Designing a nanobody against a DUF4357 domain

A surface that mixes charged, polar and glycine residues poses an awkward chemical problem. Glycines give a binder no side chain to grip, while polar groups must give up their water to be buried and need suitable partners in return. The site studied here, on the DUF4357 domain-containing protein of Ligilactobacillus ruminis, presented such a mixture across its strands and loops. All structures and binding effects described below were computed, and none was measured.

Target sequence: MDDGPEKCRAGLFHLSGRGIEATGYEAADGSFVVCRESGFSMIEVASCPKKKLRAKLIAEGKVKNGVFTEDVSFTSKSGAAGCVLGASVDGVKAWK

Starting nanobody (VHH) sequence: QVQLVESGGGSVQAGGSLRLSCAASGTTVSDLNFGWFRQAPGKEREGVAALNGFFGSTYYADSVKGRFTVSLDNAKNTVYLQMNSLKPEDTALYYCAASTRRIGRLLYEEFYDYWGQGTQVTVSA

Structure prediction before any mutation:
């Protein structure tokens, strides 16, 4: 299943907020993929539920200078939104 | 190829207002993301305001929130920065910037590939 770049270019879901714009899609296995070049908030609020994952992505080089360097898969839309925005958010309402 | 021309800069007393214009050519403003940046003497250039031309989202630096408004006029293919309640610390060379990328960080100068020449804003006490 090599859908990533073409599905990301289709722009199926969009996330705006906190100075960033991001896009993503629902993969066939039920995961949610955030596309490369998406913005990633460099400001993390205390209530963010994804602090460890955010730190891991930065340490692995999958986020550089507040931008995703590659497509990244998440278990849910809410997890993806929280990670991207650095805040607690309702991912179902955040991705449009 | 996108080209940007700023205008509307000038001198004004503190508390005054100015409107900067950024006329775009080479594509429509609804196909771009825009940023306004400023650089004061001896300081790094900083993002001030941004507008997503695709969806209409707007973003502001904390230092200007509530005082500055970014907007878009499709008919004139122009982006505006309305600057109200101006302070001496707003004195800077102001730049319009544009990007064809739809995603990224809109207040970050590396997001933008097209830049105007800059227009000077001077706010006297």
């Amino acid at each position: 299943m090599d859908d990533g770049p073409e599905k990301c270019r289709a722009g199926l879901f969009h996330l705006s907020g906190r100075g960033i714009e991001a896009t993503g899609y629902e993969a066939a296995d039920g995961s949610f993929v955030v596309c490369r070049e998406s913005g990633f908030s460099m400001i993390e609020v205390a209530s963010c539920p994804k602090k460890k994952l955010r730190a891991k992505l930065i340490a692995e080089g999958k986020v550089k200078n507040g931008v995703f360097t590659e497509d990244v898969s998440f278990t849910s839309k809410s997890g993806a939104a929280g990670c991207v925005l650095g805040a607690s958010v309702d991912g179902v309402k955040a991705w449009k | 190829q996108v080209q940007l021309v700023e205008s509307g800069g000038g001198s004004v007393q503190a508390g005054g207002s100015l409107r900067l214009s950024c006329a775009a050519s080479g594509t429509t403003v609804s196909d771009l993301n825009f940023g306004w940046f400023r650089q004061a003497p001896g300081k790094e250039r900083e993002g001030v305001a941004a507008l997503n031309g695709f969806f209409g989202s707007t973003y502001y630096a904390d230092s200007v929130k509530g005082r500055f408004t970014v907007s878009l006029d499709n008919a004139k293919n122009t982006v505006y920065l309305q600057m109200n309640s101006l302070k001496p610390e707003d004195t800077a060379l102001y730049y319009c910037a544009a990007s064809t990328r739809r995603i990224g960080r809109l207040l970050y100068e590396e997001f933008y590939d097209y830049w105007g020449q800059g227009t000077q804003v001077t706010v006297s006490a």

Residues are numbered sequentially along each chain, without an antibody numbering scheme. In the starting model, the binder met the target through N52, F55 and Y59 of its CDR2 loop and I103, G104, R105, L106 and Y108 of its CDR3 loop. Each design was made from, and compared with, the best one up to that point, called the parent sequence.

Design 1. With R105K in CDR3, the nanobody was predicted to bind far worse. Binder R105 had hydrogen-bonded to the backbone of target N65 and rested against target G66. The lysine variant could not be placed reliably on the target. Lysine keeps the positive charge, so the longer reach or flat guanidinium group of arginine probably mattered beside this loop.

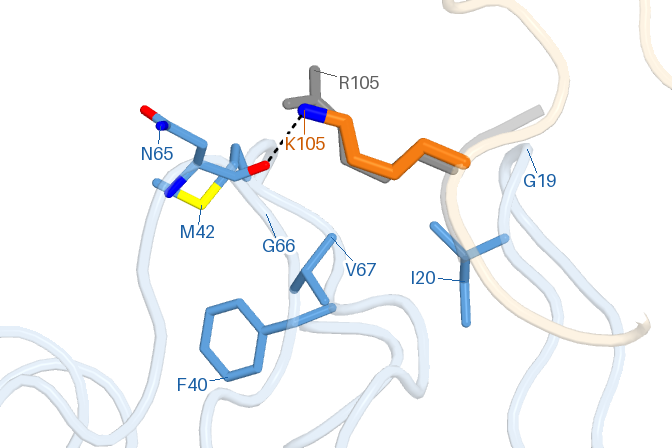
R105K near target N65, G66 and V67, with the old side chain in gray, the new one in orange and target residues in blue. Dashes in these pictures mark polar contacts in a single prediction; the text follows the consensus of the predictions, so the two can differ.

Design 2. R102K, also in CDR3, left predicted binding about the same. Binder R102 had only grazed target H14 and E21, and the lysine grazed E21 alone. A side chain so loosely engaged presumably had little to lose or gain, and the change was not kept.

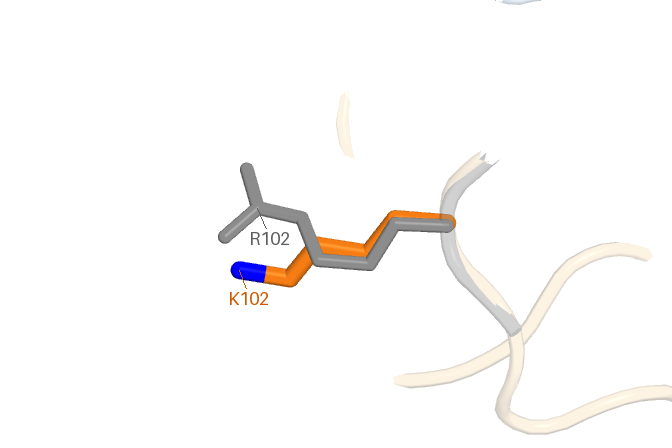
R102K, with no target residue close enough to be drawn.

Design 3. The CDR3 change L106I underperformed in silico by a wide margin. Binder L106 had made a backbone-to-backbone hydrogen bond with target G19 and lain against target E21, but no dependable complex emerged with isoleucine. Branching nearer the backbone may have disturbed the loop in this particular sequence, although the contacts alone did not explain the loss.

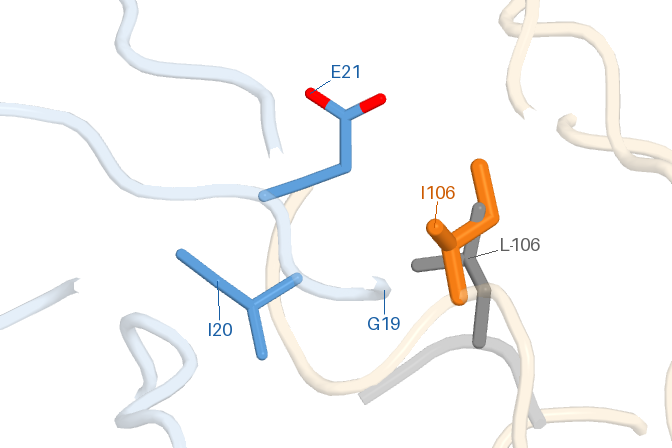
L106I beside target G19, I20 and E21.

Design 4. Y59L in CDR2 was expected to give a stronger binder. The tyrosine had hydrogen-bonded to target E21 and the backbone of G17. Leucine gave up those bonds but kept contact with target G17, G19 and E21 and added S16 and I20. Elsewhere, binder F55 reached target T23 and binder L107 gained a backbone hydrogen bond with target G19, while binder R105 lost its bond to target N65. The smaller side chain may have let both loops settle more snugly. This became the parent sequence.

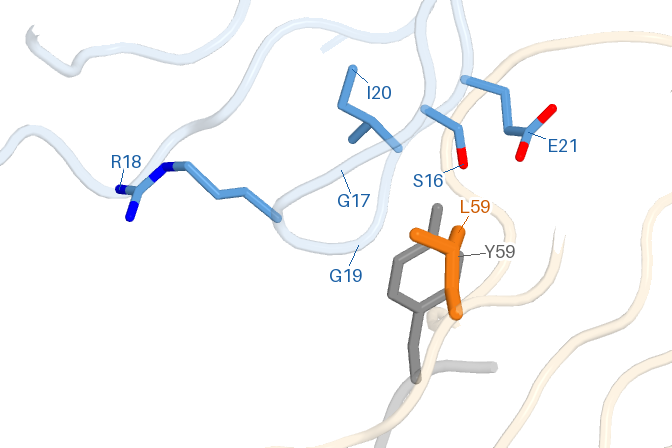
Y59L along the target stretch from S16 to E21.

Design 5. F55P in CDR2 was predicted to bind much worse. The ring of binder F55 had covered target H14 and T23, whereas the proline variant had no trustworthy placement. Proline both removes the aromatic surface and restricts the backbone, and either effect could have been responsible.

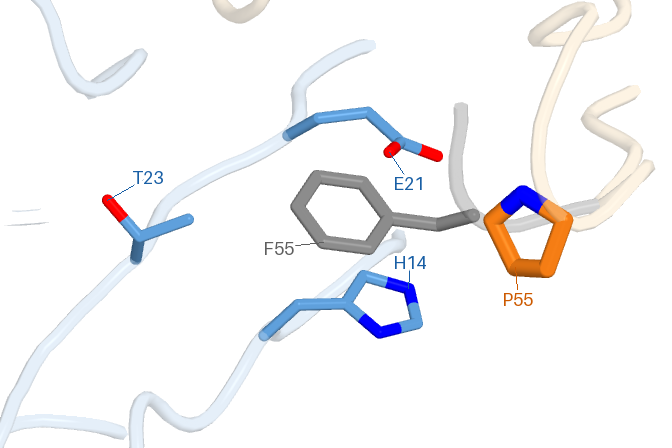
F55P laid onto the parent's pose, near target H14, E21 and T23.

Design 6. Making G104Y in CDR3 gave what was expected to be a far weaker binder. The backbone of binder G104 had hydrogen-bonded to that of target E21, and with tyrosine the binding arrangement became uncertain. Such pairing draws two chains close together, so there was plausibly no room for a ring, or the loop needed backbone angles that favor glycine.

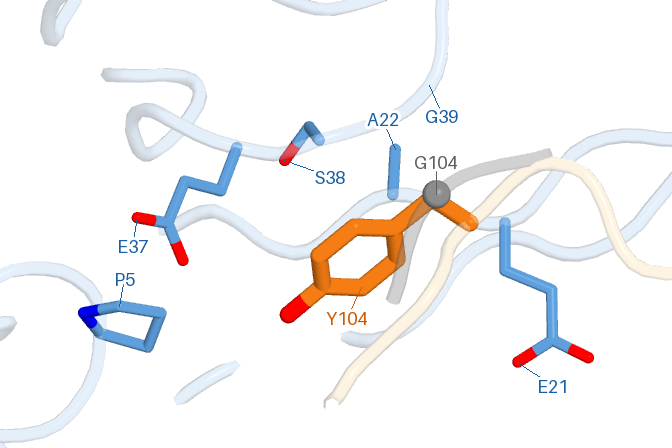
G104Y near target E21, A22, E37, S38 and G39.

Design 7. N52D in CDR2 underperformed severely in silico. Binder N52 had touched target E21 and hydrogen-bonded to it, and the variant yielded no convincing complex. Aspartate has nearly the same shape as asparagine but trades a hydrogen-bond donor for a negative charge. Repulsion from the target glutamate was the likely cause.

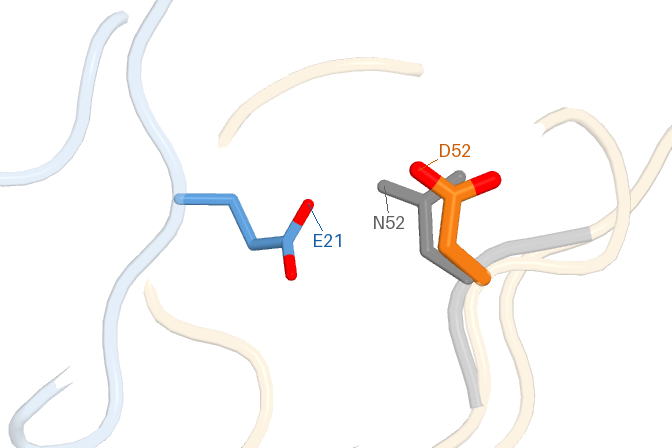
N52D laid onto the parent's pose, beside target E21.

Design 8. S57R and L59I, made together in CDR2, were predicted to bind about as well as the parent sequence. Binder position 57 exchanged its hydrogen bond to target E21 for contact with target H14 and a bond to the backbone of target K96. Isoleucine kept the leucine's contacts except for E21. Binder Y108 also gained a bond to the backbone of target R18, and binder I103 lost touch with target S38. Gains and losses seemed to cancel, and neither change was carried forward.

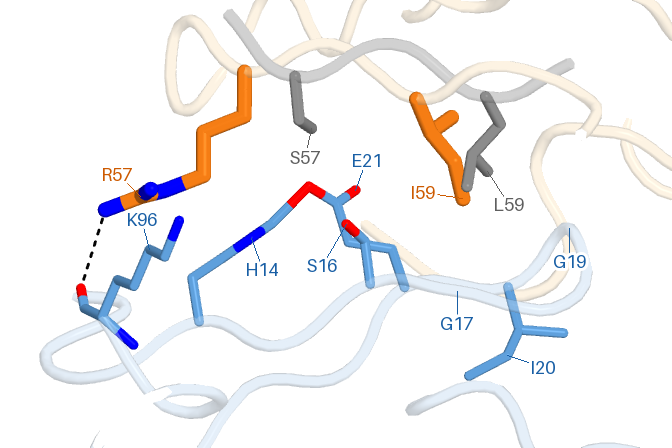
S57R and L59I with target H14, S16, G19, E21 and K96.

Design 9. Pairing S57R in CDR2 with L106R in CDR3 made predicted binding far worse. Both original residues had engaged target E21, and binder L106 had also bonded to the backbone of target G19. No reliable new contacts could be assigned. Since S57R had been tolerated in design 8, suspicion fell on the long, charged side chain at 106, though it was not tested alone.

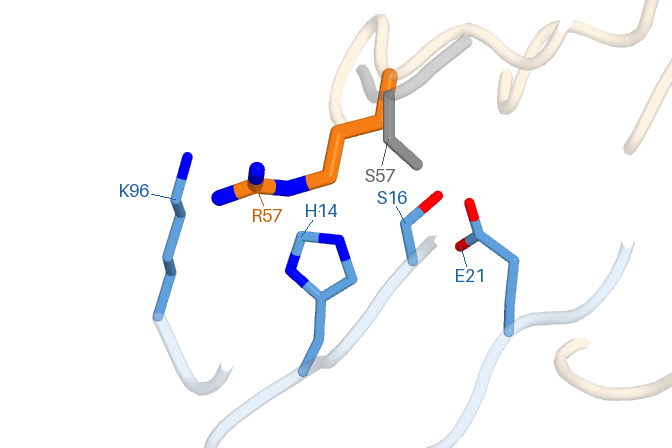
S57R laid onto the parent's pose, near target H14, S16, E21 and K96.

Design 10. The nanobody carrying I103L in CDR3 was expected to be a much weaker binder. Binder I103 had nestled among target E21, A22, T23, E37 and S38, but the leucine variant found no well-defined position. The two side chains are equal in size and similarly hydrophobic, which suggested that the location of the branch mattered.

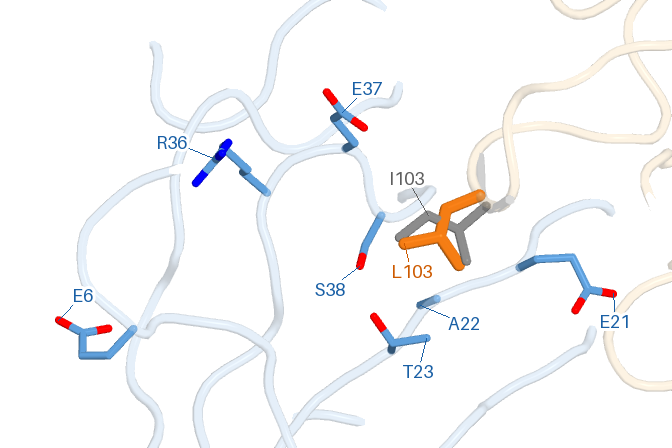
I103L among target E21, A22, T23, E37 and S38.

Design 11. Y108V in CDR3 greatly underperformed the parent sequence in silico. Binder Y108 had leaned on target G19, and with valine the model of the complex was unreliable. A broad ring can lie across the backbone that a glycine leaves exposed, and valine may have been too short to do this or to support the binder's own loop.

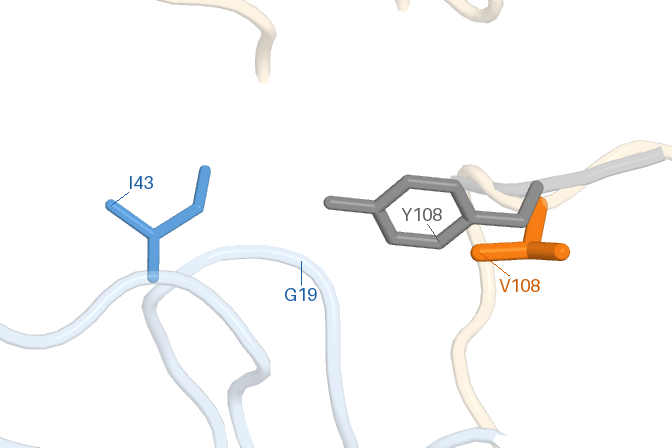
Y108V laid onto the parent's pose, near target G19 and I43.

Design 12. G53T in CDR2 was predicted to bind far better. Neither glycine nor threonine made steady contact with the target, so the contacts did not explain the gain. One possibility is that threonine, which allows fewer backbone conformations, steadied the loop bearing binder N52, F55 and S57. G53T joined Y59L in the parent sequence.

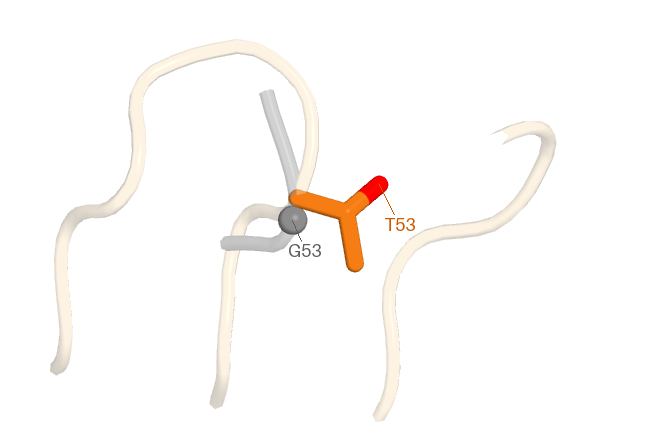
G53T, with no target residue near enough to be shown.

Design 13. Together, G104N and R105K in CDR3 were expected to make a far weaker binder. In the parent sequence, binder G104 paired with the backbone of target E21, and binder R105 lay against target I20, G66 and V67. The variant's placement was too uncertain to interpret. The result agreed with designs 1 and 6, but because R105K had already been harmful alone, it said little about asparagine at 104.

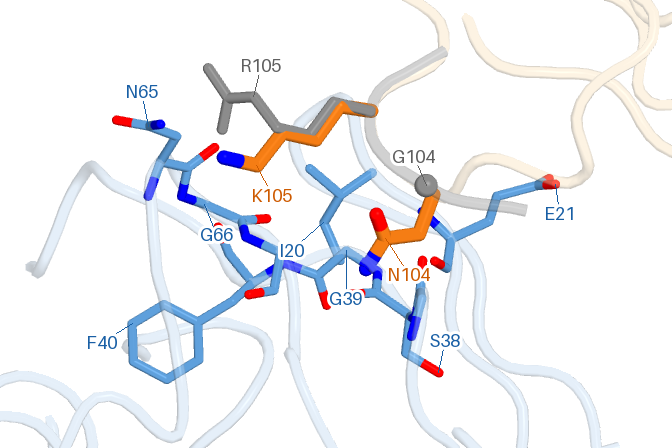
G104N and R105K laid onto the parent's pose, near target I20, E21, G66 and V67.

Design 14. I103V in CDR3 performed on a par with the parent sequence in silico. Valine still touched target E21, A22 and S38 but no longer reached T23 or E37, and binder L59 lost contact with target S16. Valine, like isoleucine and unlike leucine, branches at the beta carbon, so that shape appeared to matter more than reach. The parent sequence kept I103.

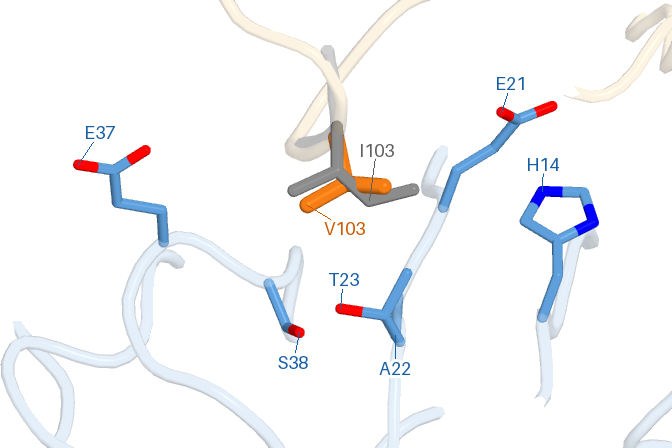
I103V beside target E21, A22, T23, E37 and S38.

Design 15. With S57F in CDR2 and Y108W in CDR3, the nanobody was predicted to bind much worse. Binder S57 had hydrogen-bonded to target E21 and binder Y108 had contacted target G19, but no credible bound structure was found for the variant. Phenylalanine cannot supply serine's side-chain bond, and both changes added bulk. Their separate effects could not be told apart.

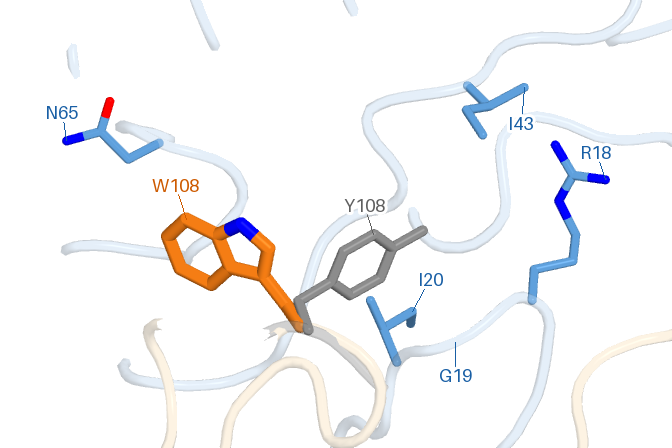
Y108W laid onto the parent's pose, near target R18, G19, I20, I43 and N65.

Design 16. L59H in CDR2, combined with L106I in CDR3, outperformed the parent sequence in silico. Histidine kept the leucine's contacts and added hydrogen bonds to target S16, E21 and the backbone of G19. Binder I106 preserved the backbone bond to target G19 and the contact with E21, while binder I103 lost target T23. The histidine's polar bonds offered a plausible explanation, but neither change was isolated in this background. L106I had been very harmful in design 3, so its effect apparently depended on the residues at binder positions 53, 59 or both. Both changes entered the parent sequence.

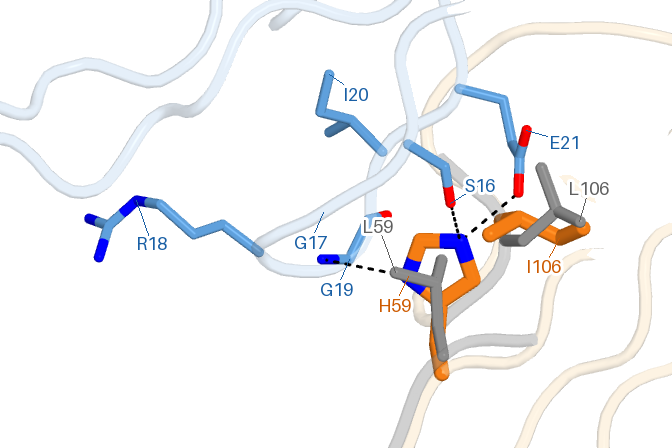
L59H and L106I along target residues S16 to E21.

Design 17. I103F in CDR3 was expected to produce a weaker binder. The ring touched target E21, T23, E37 and S38 but lost A22. Binder F55 lost target T23 and binder H59 no longer pressed against target E21, although binder S57 gained a bond to target S16 and binder I106 reached target I20. The larger side chain seemed to fit only by shifting the rest of the interface.

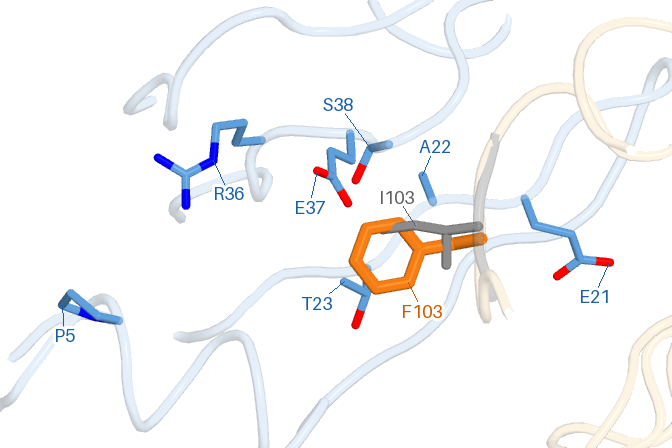
I103F among target E21, A22, T23, E37 and S38.

Design 18. S57P in CDR2 was predicted to bind worse. Serine's hydrogen bond to target E21 gave way to contacts between proline and target H14 and S16. Proline cannot donate a hydrogen bond, and its new contacts apparently did not repay that loss or the constraint on the backbone.

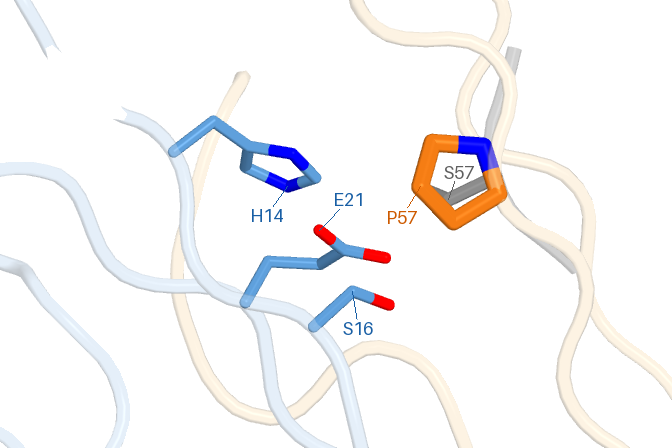
S57P near target H14, S16 and E21.

The best sequence overall was design 16, which differed from the start by G53T, Y59H (by way of leucine) and L106I. It was predicted to bind far better than the starting nanobody, and its interface was modelled with confidence.

Final sequence: QVQLVESGGGSVQAGGSLRLSCAASGTTVSDLNFGWFRQAPGKEREGVAALNTFFGSTHYADSVKGRFTVSLDNAKNTVYLQMNSLKPEDTALYYCAASTRRIGRILYEEFYDYWGQGTQVTVSA

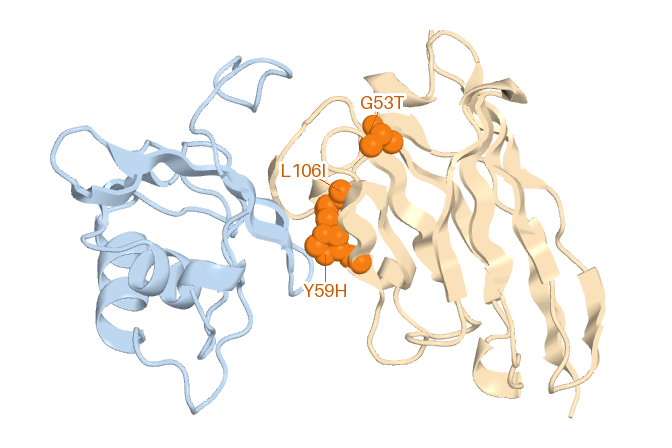
The whole final complex, with the target in pale blue, the binder in pale orange and the side chains from G53T, Y59H and L106I as orange spheres.

The predictions favored a binder that gripped the target stretch from S16 to E21 with both loops. In CDR3, backbone hydrogen bonds joined binder G104 to target E21 and binder positions 106 and 107 to target G19. Around them, the preferred residues were a beta-branched isoleucine or valine at 103, glycine at 104, arginine at 105 and tyrosine at 108. Position 106 took leucine or, in the final background, isoleucine.

In CDR2, the predictions favored uncharged polar side chains around target E21: asparagine at 52, serine at 57 and, alongside I106, a histidine at 59 that combined close contact with hydrogen bonding. They also favored phenylalanine at 55 over target H14 and T23, and threonine at 53 despite its lack of steady contact. They argued against a negative charge at binder position 52, proline at 55 or 57, leucine or phenylalanine at 103, a bulky ring at 104, lysine at 105 and valine at 108.